Mutating a minibinder against a CopG ribbon-helix-helix protein

The target is a ribbon-helix-helix CopG domain-containing protein from Desulfovibrionaceae.

Target sequence: MPPKREKQLQFRVSEDESQQFRDAADLMDMGVSDCLRKAAKLGIAQMLSCPELRSLELEYVPGTKENQ

Starting minibinder sequence: GILEKIEKSVEIGKKTIKLEIKFIGDENGIIKEIEIYIYIKEGSNPVGRFNLRMRVLSRKERDRVVKFIKKLSVKDLLYLLIFLMILKKILN

Modelled complex:
Amino acid sequence: MPPKREKQLQFRVSEDESQQFRDAADLMDMGVSDCLRKAAKLGIAQMLSCPELRSLELEYVPGTKENQ
Amino acid sequence: GILEKIEKSVEIGKKTIKLEIKFIGDENGIIKEIEIYIYIKEGSNPVGRFNLRMRVLSRKERDRVVKFIKKLSVKDLLYLLIFLMILKKILN
Repeated sequence: MPPKREKQLQFRVSEDESQQFRDAADLMDMGVSDCLRKAAKLGIAQMLSCPELRSLELEYVPGTKENQ
Repeated sequence: GILEKIEKSVEIGKKTIKLEIKFIGDENGIIKEIEIYIYIKEGSNPVGRFNLRMRVLSRKERDRVVKFIKKLSVKDLLYLLIFLMILKKILN
């Protein structure tokens, strides 16, 4: 039996942030809450193990540039 | 130039996720940068790409980071990507 989730955390997001979280959940084929919770749990563990990961620079490139 | 390259892929739902990790060295063969490319396809159609880049400052940090990144599965890296997106929004 999985642990009960008796506590709730809430935060406000912009429309763009909301869409990004939904896109991330779609990428992982998960519900938004489950996806964000797992990303946070695993991400915190990873950052504690390897703090240098905080310096990763992220960029998104949409579309078909792989065809080049 | 590129000292080492790792390629992995996984399918999640209808998407294919290809991972390419490049370890970039200086002229003396010392790793100075790590580049991670995540290509997302749906069927045969490219959806997009995420690029992650890190400069490696010291030998101790280099050994730890390289070892840690090499053991990540594609899914572990995707969760890290999502977490970094969350952090960048919060921390600016």

All structures and changes in binding described here come from prediction, not from measurement.

1. What does V65A, which shortens a side chain in the binder's first helix, do to binding? Result: The mutation is computed to be neutral, and the starting design remains the parent sequence. Val65 rests against the target's Cys50 and Glu52, whereas alanine only grazes them. In this design, the contact seems to contribute little.

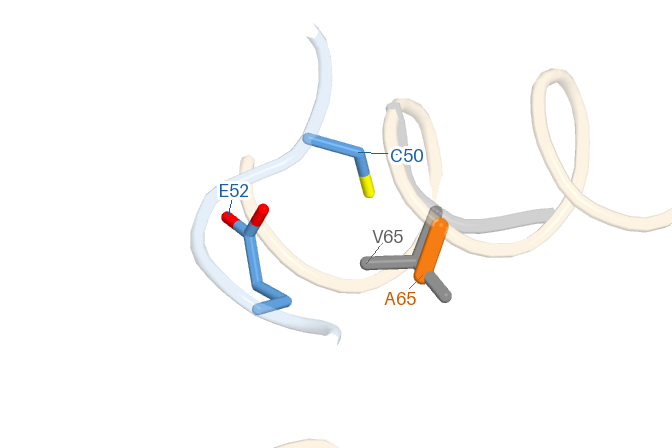
V65A beside the target's Cys50 and Glu52, with the old side chain in gray, the new one in orange and target residues in blue. Dashes in these pictures mark polar contacts in a single prediction; the text follows the consensus of the predictions, so the two can differ.

2. How does the binder respond to Y79K, which trades an aromatic ring in its second helix for a charged chain? Result: This mutant is computed to be unfavorable and is dropped. Tyr79 lies against the target's Met28, Met30, Lys38, Ala39 and Leu42. Lysine still reaches Met28, Ala39 and Leu42 but loses the other two, while the binder's Asp76 gains contact with Leu42. A narrow, charged side chain probably covers this largely nonpolar patch less well than a ring.

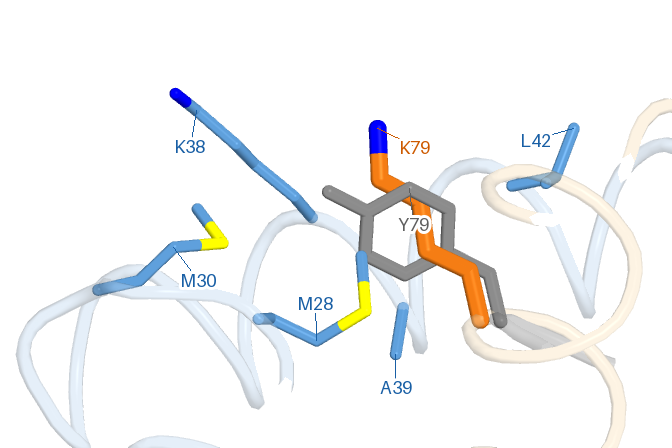
Y79K with the target's Met28, Met30, Lys38, Ala39 and Leu42.

3. What about Y79F, which removes only the hydroxyl at the same position? Result: Predicted binding is essentially unchanged, so tyrosine stays. Phenylalanine meets the same target residues, including Met30 and Lys38, which lysine lost. This suggests that the ring does the work and the hydroxyl is dispensable.

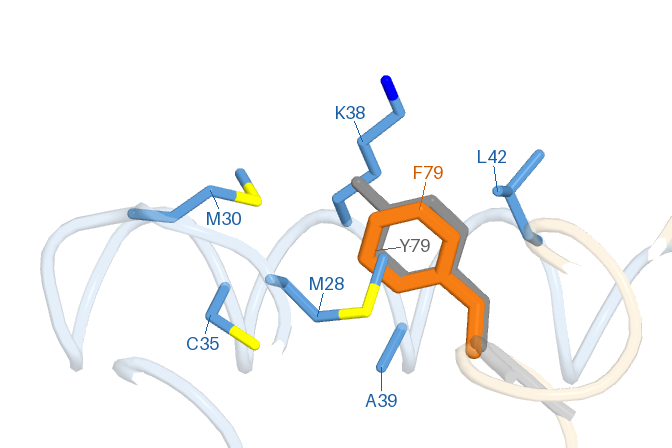
Y79F among the target's Met28, Met30, Cys35, Lys38, Ala39 and Leu42.

4. What is the effect of P46V, in the loop before the binder's fourth strand? Result: The change is computed to be neutral and is not kept. Pro46 only brushes the target's Gly63 and Thr64, and valine makes no lasting contact. Neither that light touch nor proline's rigidity appears important.

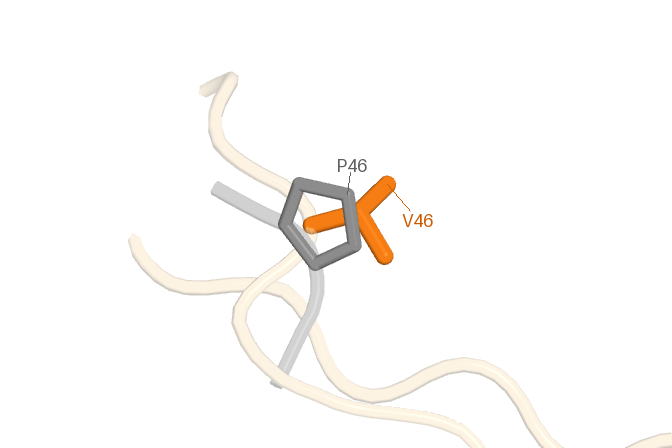
P46V, with the old binder overlaid on the new pose and no target residue near enough to draw.

5. Does it matter if K41A removes a positive charge from a binder loop? Result: This mutant is computed to be level with the parent sequence, which stands. Neither lysine nor alanine engages the target consistently. Elsewhere, backbone hydrogen bonds appear from the binder's Arg53, Arg55 and Leu57 to the target's Glu59, Glu57 and Ser55, respectively, but they bring no net advantage.

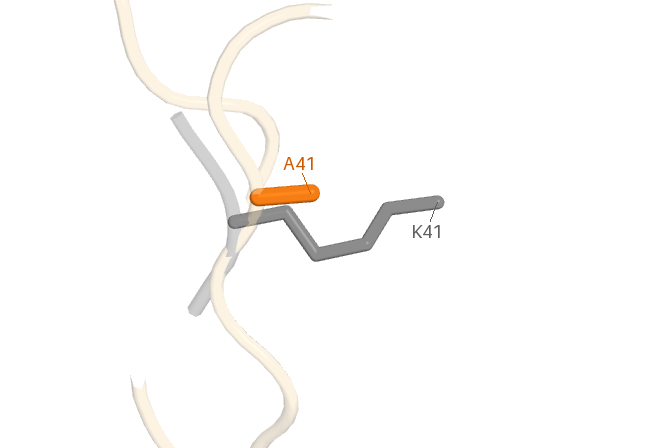
K41A, with the old binder superimposed on the new pose and no target residue within drawing range.

6. What happens when E61V takes a negative charge out of the binder's first helix? Result: The computed effect is neutral, and Glu61 is retained. The glutamate sits against the target's Glu52, bringing like charges together. Valine keeps the contact without the charge, and the binder's Val47 gains a backbone hydrogen bond to the target's Tyr60. Any repulsion between the glutamates is probably mild, perhaps because the binder's Arg64 also pairs with Glu52.

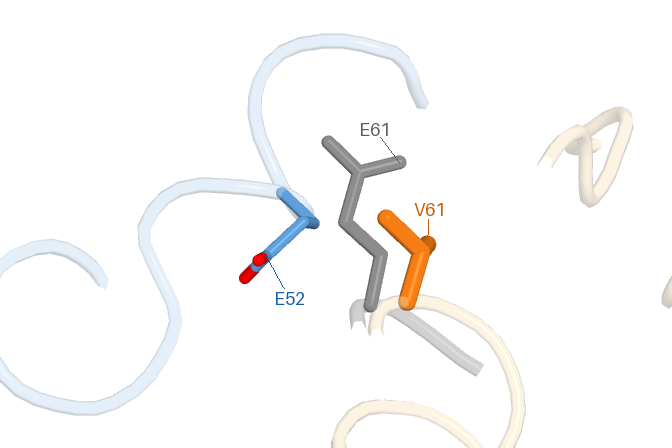
E61V next to the target's Glu52.

7. How does K41R fare, keeping the loop's positive charge on a longer side chain? Result: It is computed to be neutral and is not carried forward. Arginine forms a salt bridge with the target's Glu66, where lysine has no regular partner. Charge pairs exposed to water often yield little, which may explain why alanine, lysine and arginine all perform alike here.

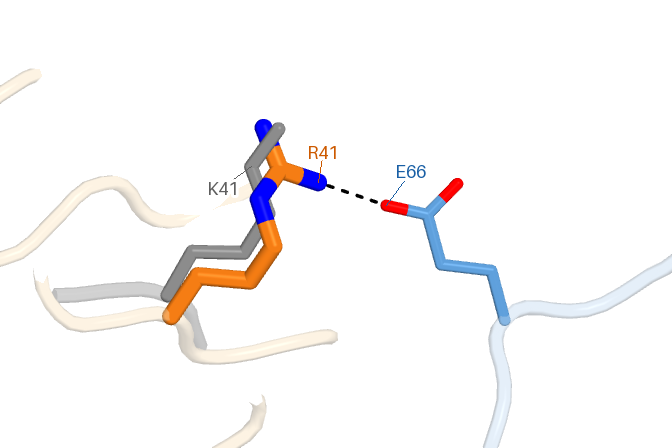
K41R with the target's Glu66.

8. What follows from L80H, which puts a polar ring in the binder's second helix? Result: Modelled binding holds steady, and the parent sequence keeps leucine. Leu80 touches the target's Gln46 and Leu53. Histidine preserves both contacts and adds a hydrogen bond to Gln46, which may just offset the cost of shielding a more polar group from water.

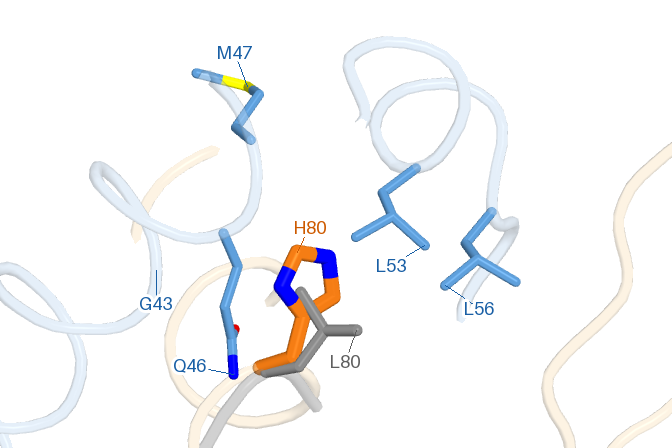
L80H amid the target's Gly43, Gln46, Met47, Leu53 and Leu56.

9. What does F23Y do by adding a hydroxyl in the binder's second strand? Result: The mutation is computed to be favorable, and this mutant becomes the parent sequence. Neither ring makes a lasting contact with the target. Elsewhere, the binder's Phe50 reaches the target's Asp23, and its Arg53 gains side-chain contact and a backbone hydrogen bond with the target's Glu59. The binder's Leu80 loses touch with Gln46. The benefit is presumably indirect, perhaps a change in how the binder's sheet settles, but the contacts do not establish a cause.

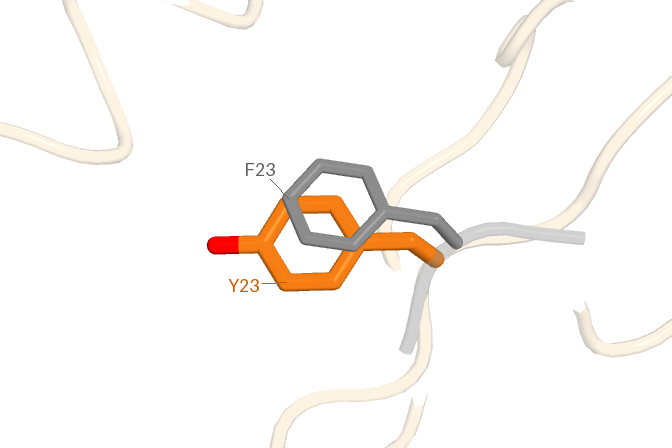
F23Y, with the old binder laid over the new pose and no target residue close enough to show.

10. How does V65A behave in the first helix now that the binder carries Tyr23? Result: Here it is computed to be unfavorable, so valine stays. In this parent sequence, Val65 nestles against the target's Glu52, Leu53 and Leu56. Alanine only skims Cys50 and Glu52, and the binder moves on the target. Among other rearrangements, the binder's Phe50 leaves the target's Asp23, and its Asn51 loses a backbone hydrogen bond to the target's Val61. Valine probably matters more now because it reaches the leucines, which it did not do in the first mutant's comparison. The same mutation can thus have different effects in closely related designs.

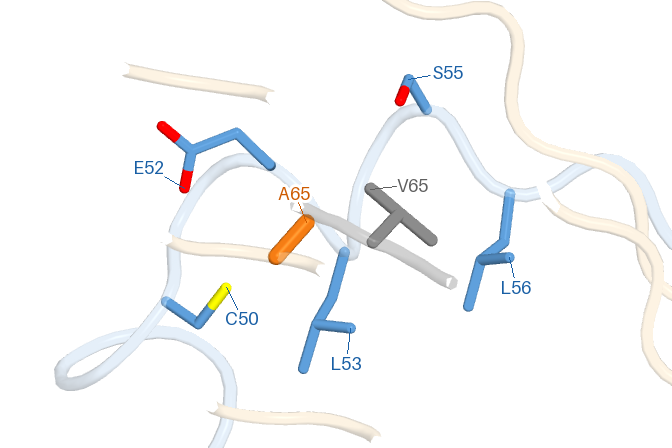
V65A with the target's Cys50, Glu52, Leu53, Ser55 and Leu56.

11. What comes of I90R, which places a charge near the end of the binder's second helix? Result: The mutant is computed to be neutral and is set aside. Ile90 leans on the target's Phe11, and arginine finds no stable partner. The binder's Met85 and Lys89 also lose the target's Phe21, and Lys89 loses its salt bridge to Glu17. The contacts at this end of the helix therefore seem to have some slack.

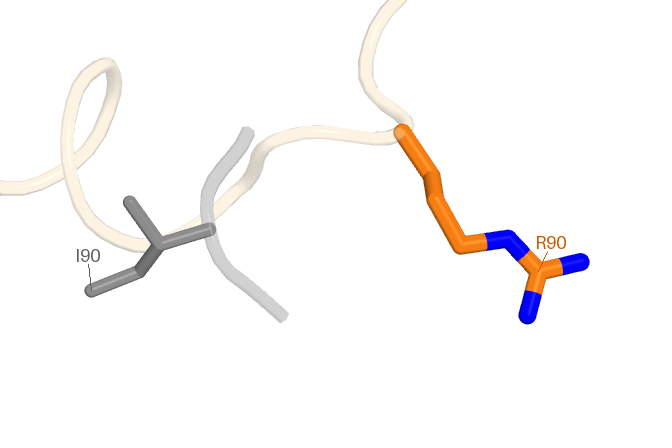
I90R, with the old binder overlaid on the new pose and no target residue near enough to draw.

12. How does the binder take F83V, which puts a small branched side chain midway along its second helix? Result: This mutation is computed to be strongly unfavorable and is discarded. Phe83 spans the target's Ala39, Ala40, Gly43, Ile44 and Met47, whereas valine reaches only Ala39 and Gly43. The binder shifts, and its fourth strand changes backbone partners. Alanine and glycine leave room on a helix surface for a large ring, so valine probably leaves a hollow unfilled. Its lower preference for helices may add to the cost.

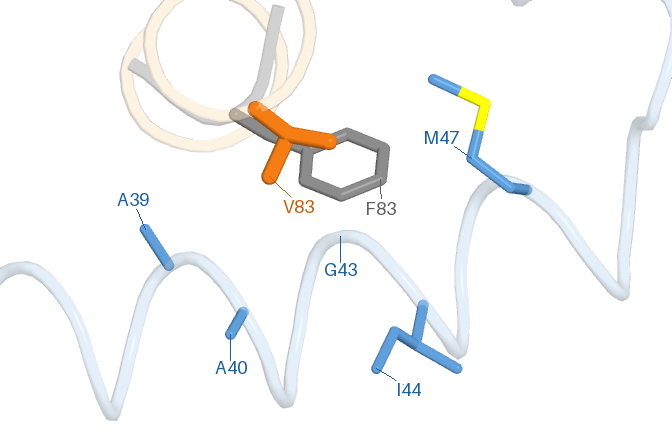
F83V against the target's Ala39, Ala40, Gly43, Ile44 and Met47.

13. What if Y39T replaces a ring in the binder's third strand with a small polar group? Result: Predicted binding is about the same, and the parent sequence is unchanged. Neither residue holds a contact with the target, and threonine generally suits strands, so the interface seems to have little to lose.

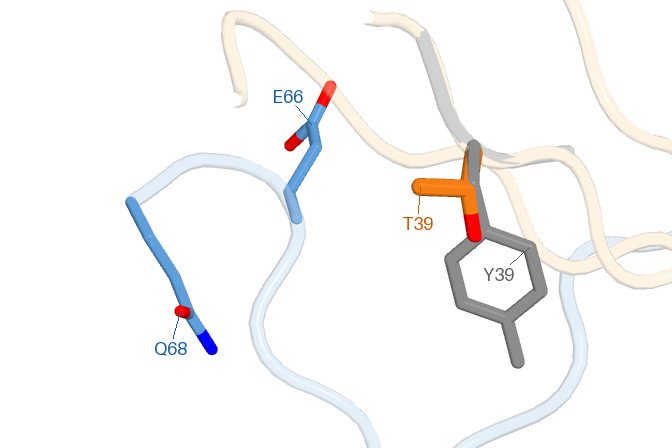
Y39T with the target's Glu66 and Gln68.

14. What does R64L do, swapping a charge for a nonpolar side chain in the binder's first helix? Result: The swap is computed to be neutral, and arginine remains. Arg64 touches the target's Cys50 and forms a salt bridge with Glu52, while leucine simply rests against Glu52. Together with E61V, this suggests that the individual charges around that glutamate count for little.

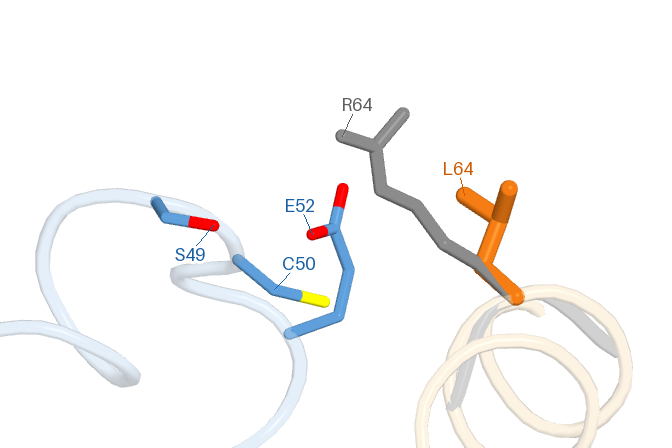
R64L near the target's Ser49, Cys50 and Glu52.

15. How does Y79Q fare, with an uncharged amide in place of the ring in the binder's second helix? Result: The mutant is computed to be strongly unfavorable and is not kept. No reliable bound arrangement emerges, so glutamine's contacts cannot be described. It probably cannot replace the broad surface that Tyr79 offers the target's Met28, Met30, Lys38, Ala39 and Leu42. That fits the earlier mutants, in which phenylalanine was tolerated and lysine was not.

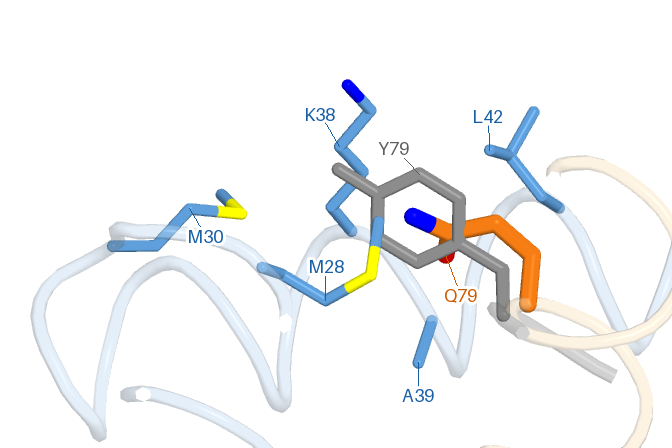
Y79Q with the target's Met28, Met30, Lys38, Ala39 and Leu42.

16. Does K18R, an exchange of positive residues in the binder's second strand, make a difference? Result: Its computed effect is neutral, so lysine stays. Neither side chain settles on the target. Elsewhere, the binder's Phe50 parts from the target's Asp23, and its Lys89 loses the salt bridge to Glu17, both without apparent cost.

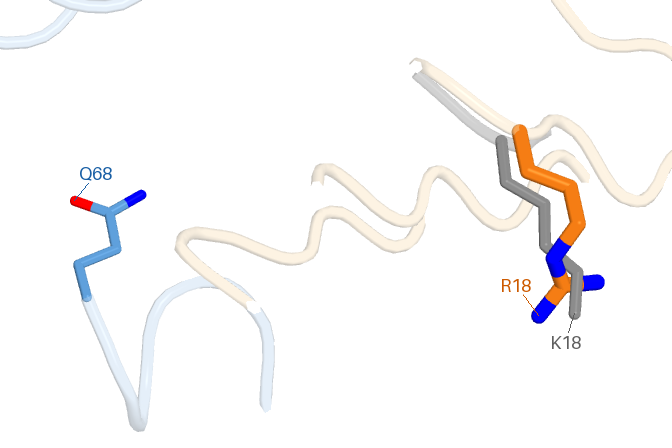
K18R with the target's Gln68.

17. And what of R59K, the reverse exchange, in the binder's first helix? Result: This mutation is computed to be favorable and joins F23Y in the new parent sequence. Neither residue at this position has a regular partner on the target. The target's Leu27, however, gains contact with the binder's Lys15 and Ile38, and Lys15 hydrogen bonds to its backbone. Meanwhile the binder's Phe50, Asn51 and Leu52 lose interactions with the target's Asp23, Val61 and Tyr60, respectively. A closer fit around Leu27 may help, though the contacts do not show how the mutation would cause it.

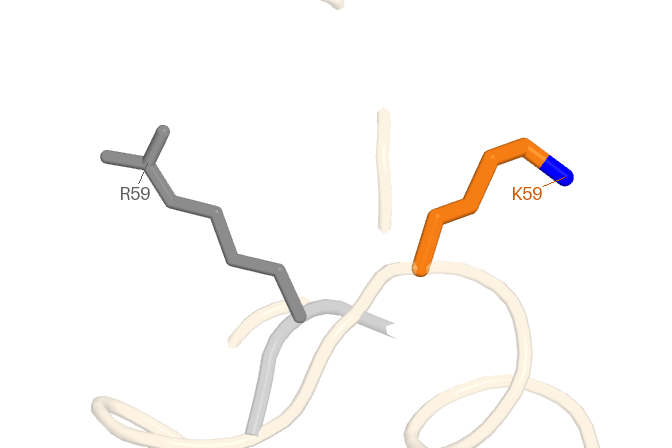
R59K, with the old binder superimposed on the new pose and no target residue within drawing range.

18. What happens with V56H, in the loop after the binder's fourth strand? Result: The mutant is computed to be on a par with the parent sequence and is not adopted. Val56 lies just within reach of the target's Ser55. Histidine instead hydrogen bonds to the target's Glu57, and the binder's Ile90 gains contact with Phe11. As with L80H, an extra hydrogen bond brings no clear gain, possibly because water competes for the same groups.

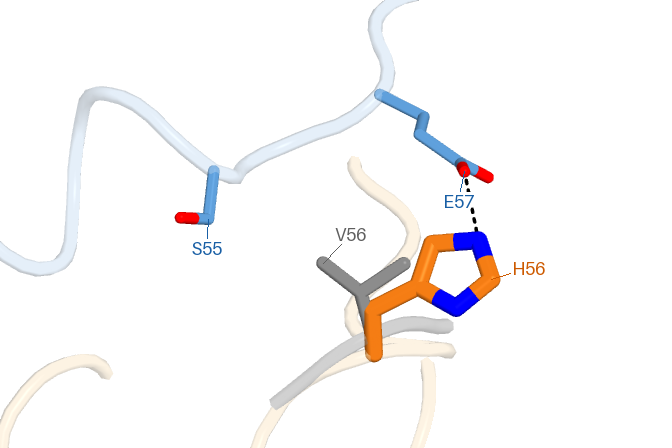
V56H with the target's Ser55 and Glu57.

19. What is the effect of R49Q, which removes a positive charge from the binder's fourth strand? Result: The change is computed to be unfavorable, and arginine is kept. Arg49 forms a salt bridge with the target's Glu59, lies against Val61 and hydrogen bonds to it backbone to backbone. Glutamine loses all of this and only brushes Thr64 and Lys65. The binder's Phe50 also loses the target's Leu58, and its Lys15 trades a hydrogen bond to Leu27 for a salt bridge with Asp26. Arginine probably helps hold the paired strands together, although its charge and length cannot be judged separately here.

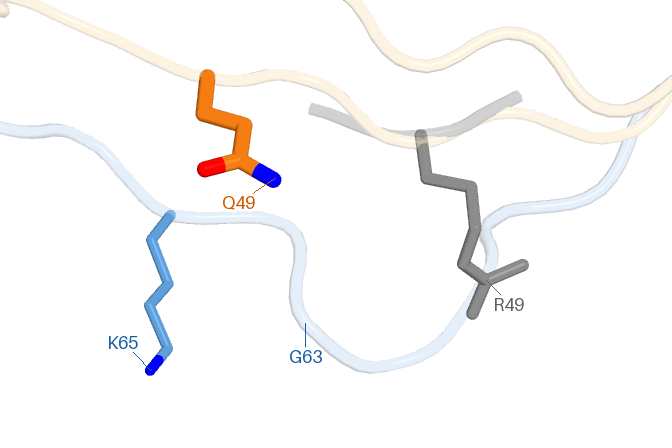
R49Q, with the old binder laid over the new pose, beside the target's Gly63 and Lys65.

The best design overall carries F23Y+R59K. It is computed to be much more favorable than the starting design, and its interface is predicted with confidence.

Final minibinder sequence: GILEKIEKSVEIGKKTIKLEIKYIGDENGIIKEIEIYIYIKEGSNPVGRFNLRMRVLSKKERDRVVKFIKKLSVKDLLYLLIFLMILKKILN

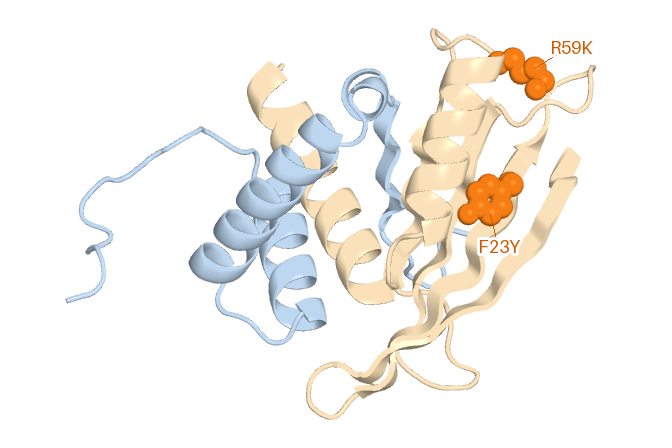
The whole final complex, with the target in pale blue, the binder in pale orange and the side chains that differ from the start as orange spheres.

What does this target want from a binder? Above all, the predictions favor large aromatic side chains on the binder's second helix. Position 79 suits tyrosine or phenylalanine over the target's Met28, Met30, Ala39 and Leu42, and Phe83 covers the surface from Ala39 to Met47. They also favor a binder strand paired with the target's Glu57 to Gly63, with Arg49 reaching Glu59 and Val61, and valine at binder position 65 where it can meet the target's leucines. Tyr23 and Lys59 are preferred in the binder too, apparently for indirect reasons.

The changes to avoid, by these predictions, are lysine or glutamine at binder position 79, valine at 83, glutamine at 49 and, once Tyr23 is present, alanine at 65. Adding an isolated salt bridge or hydrogen bond, as at binder positions 41, 56 and 80, is expected to do little for binding.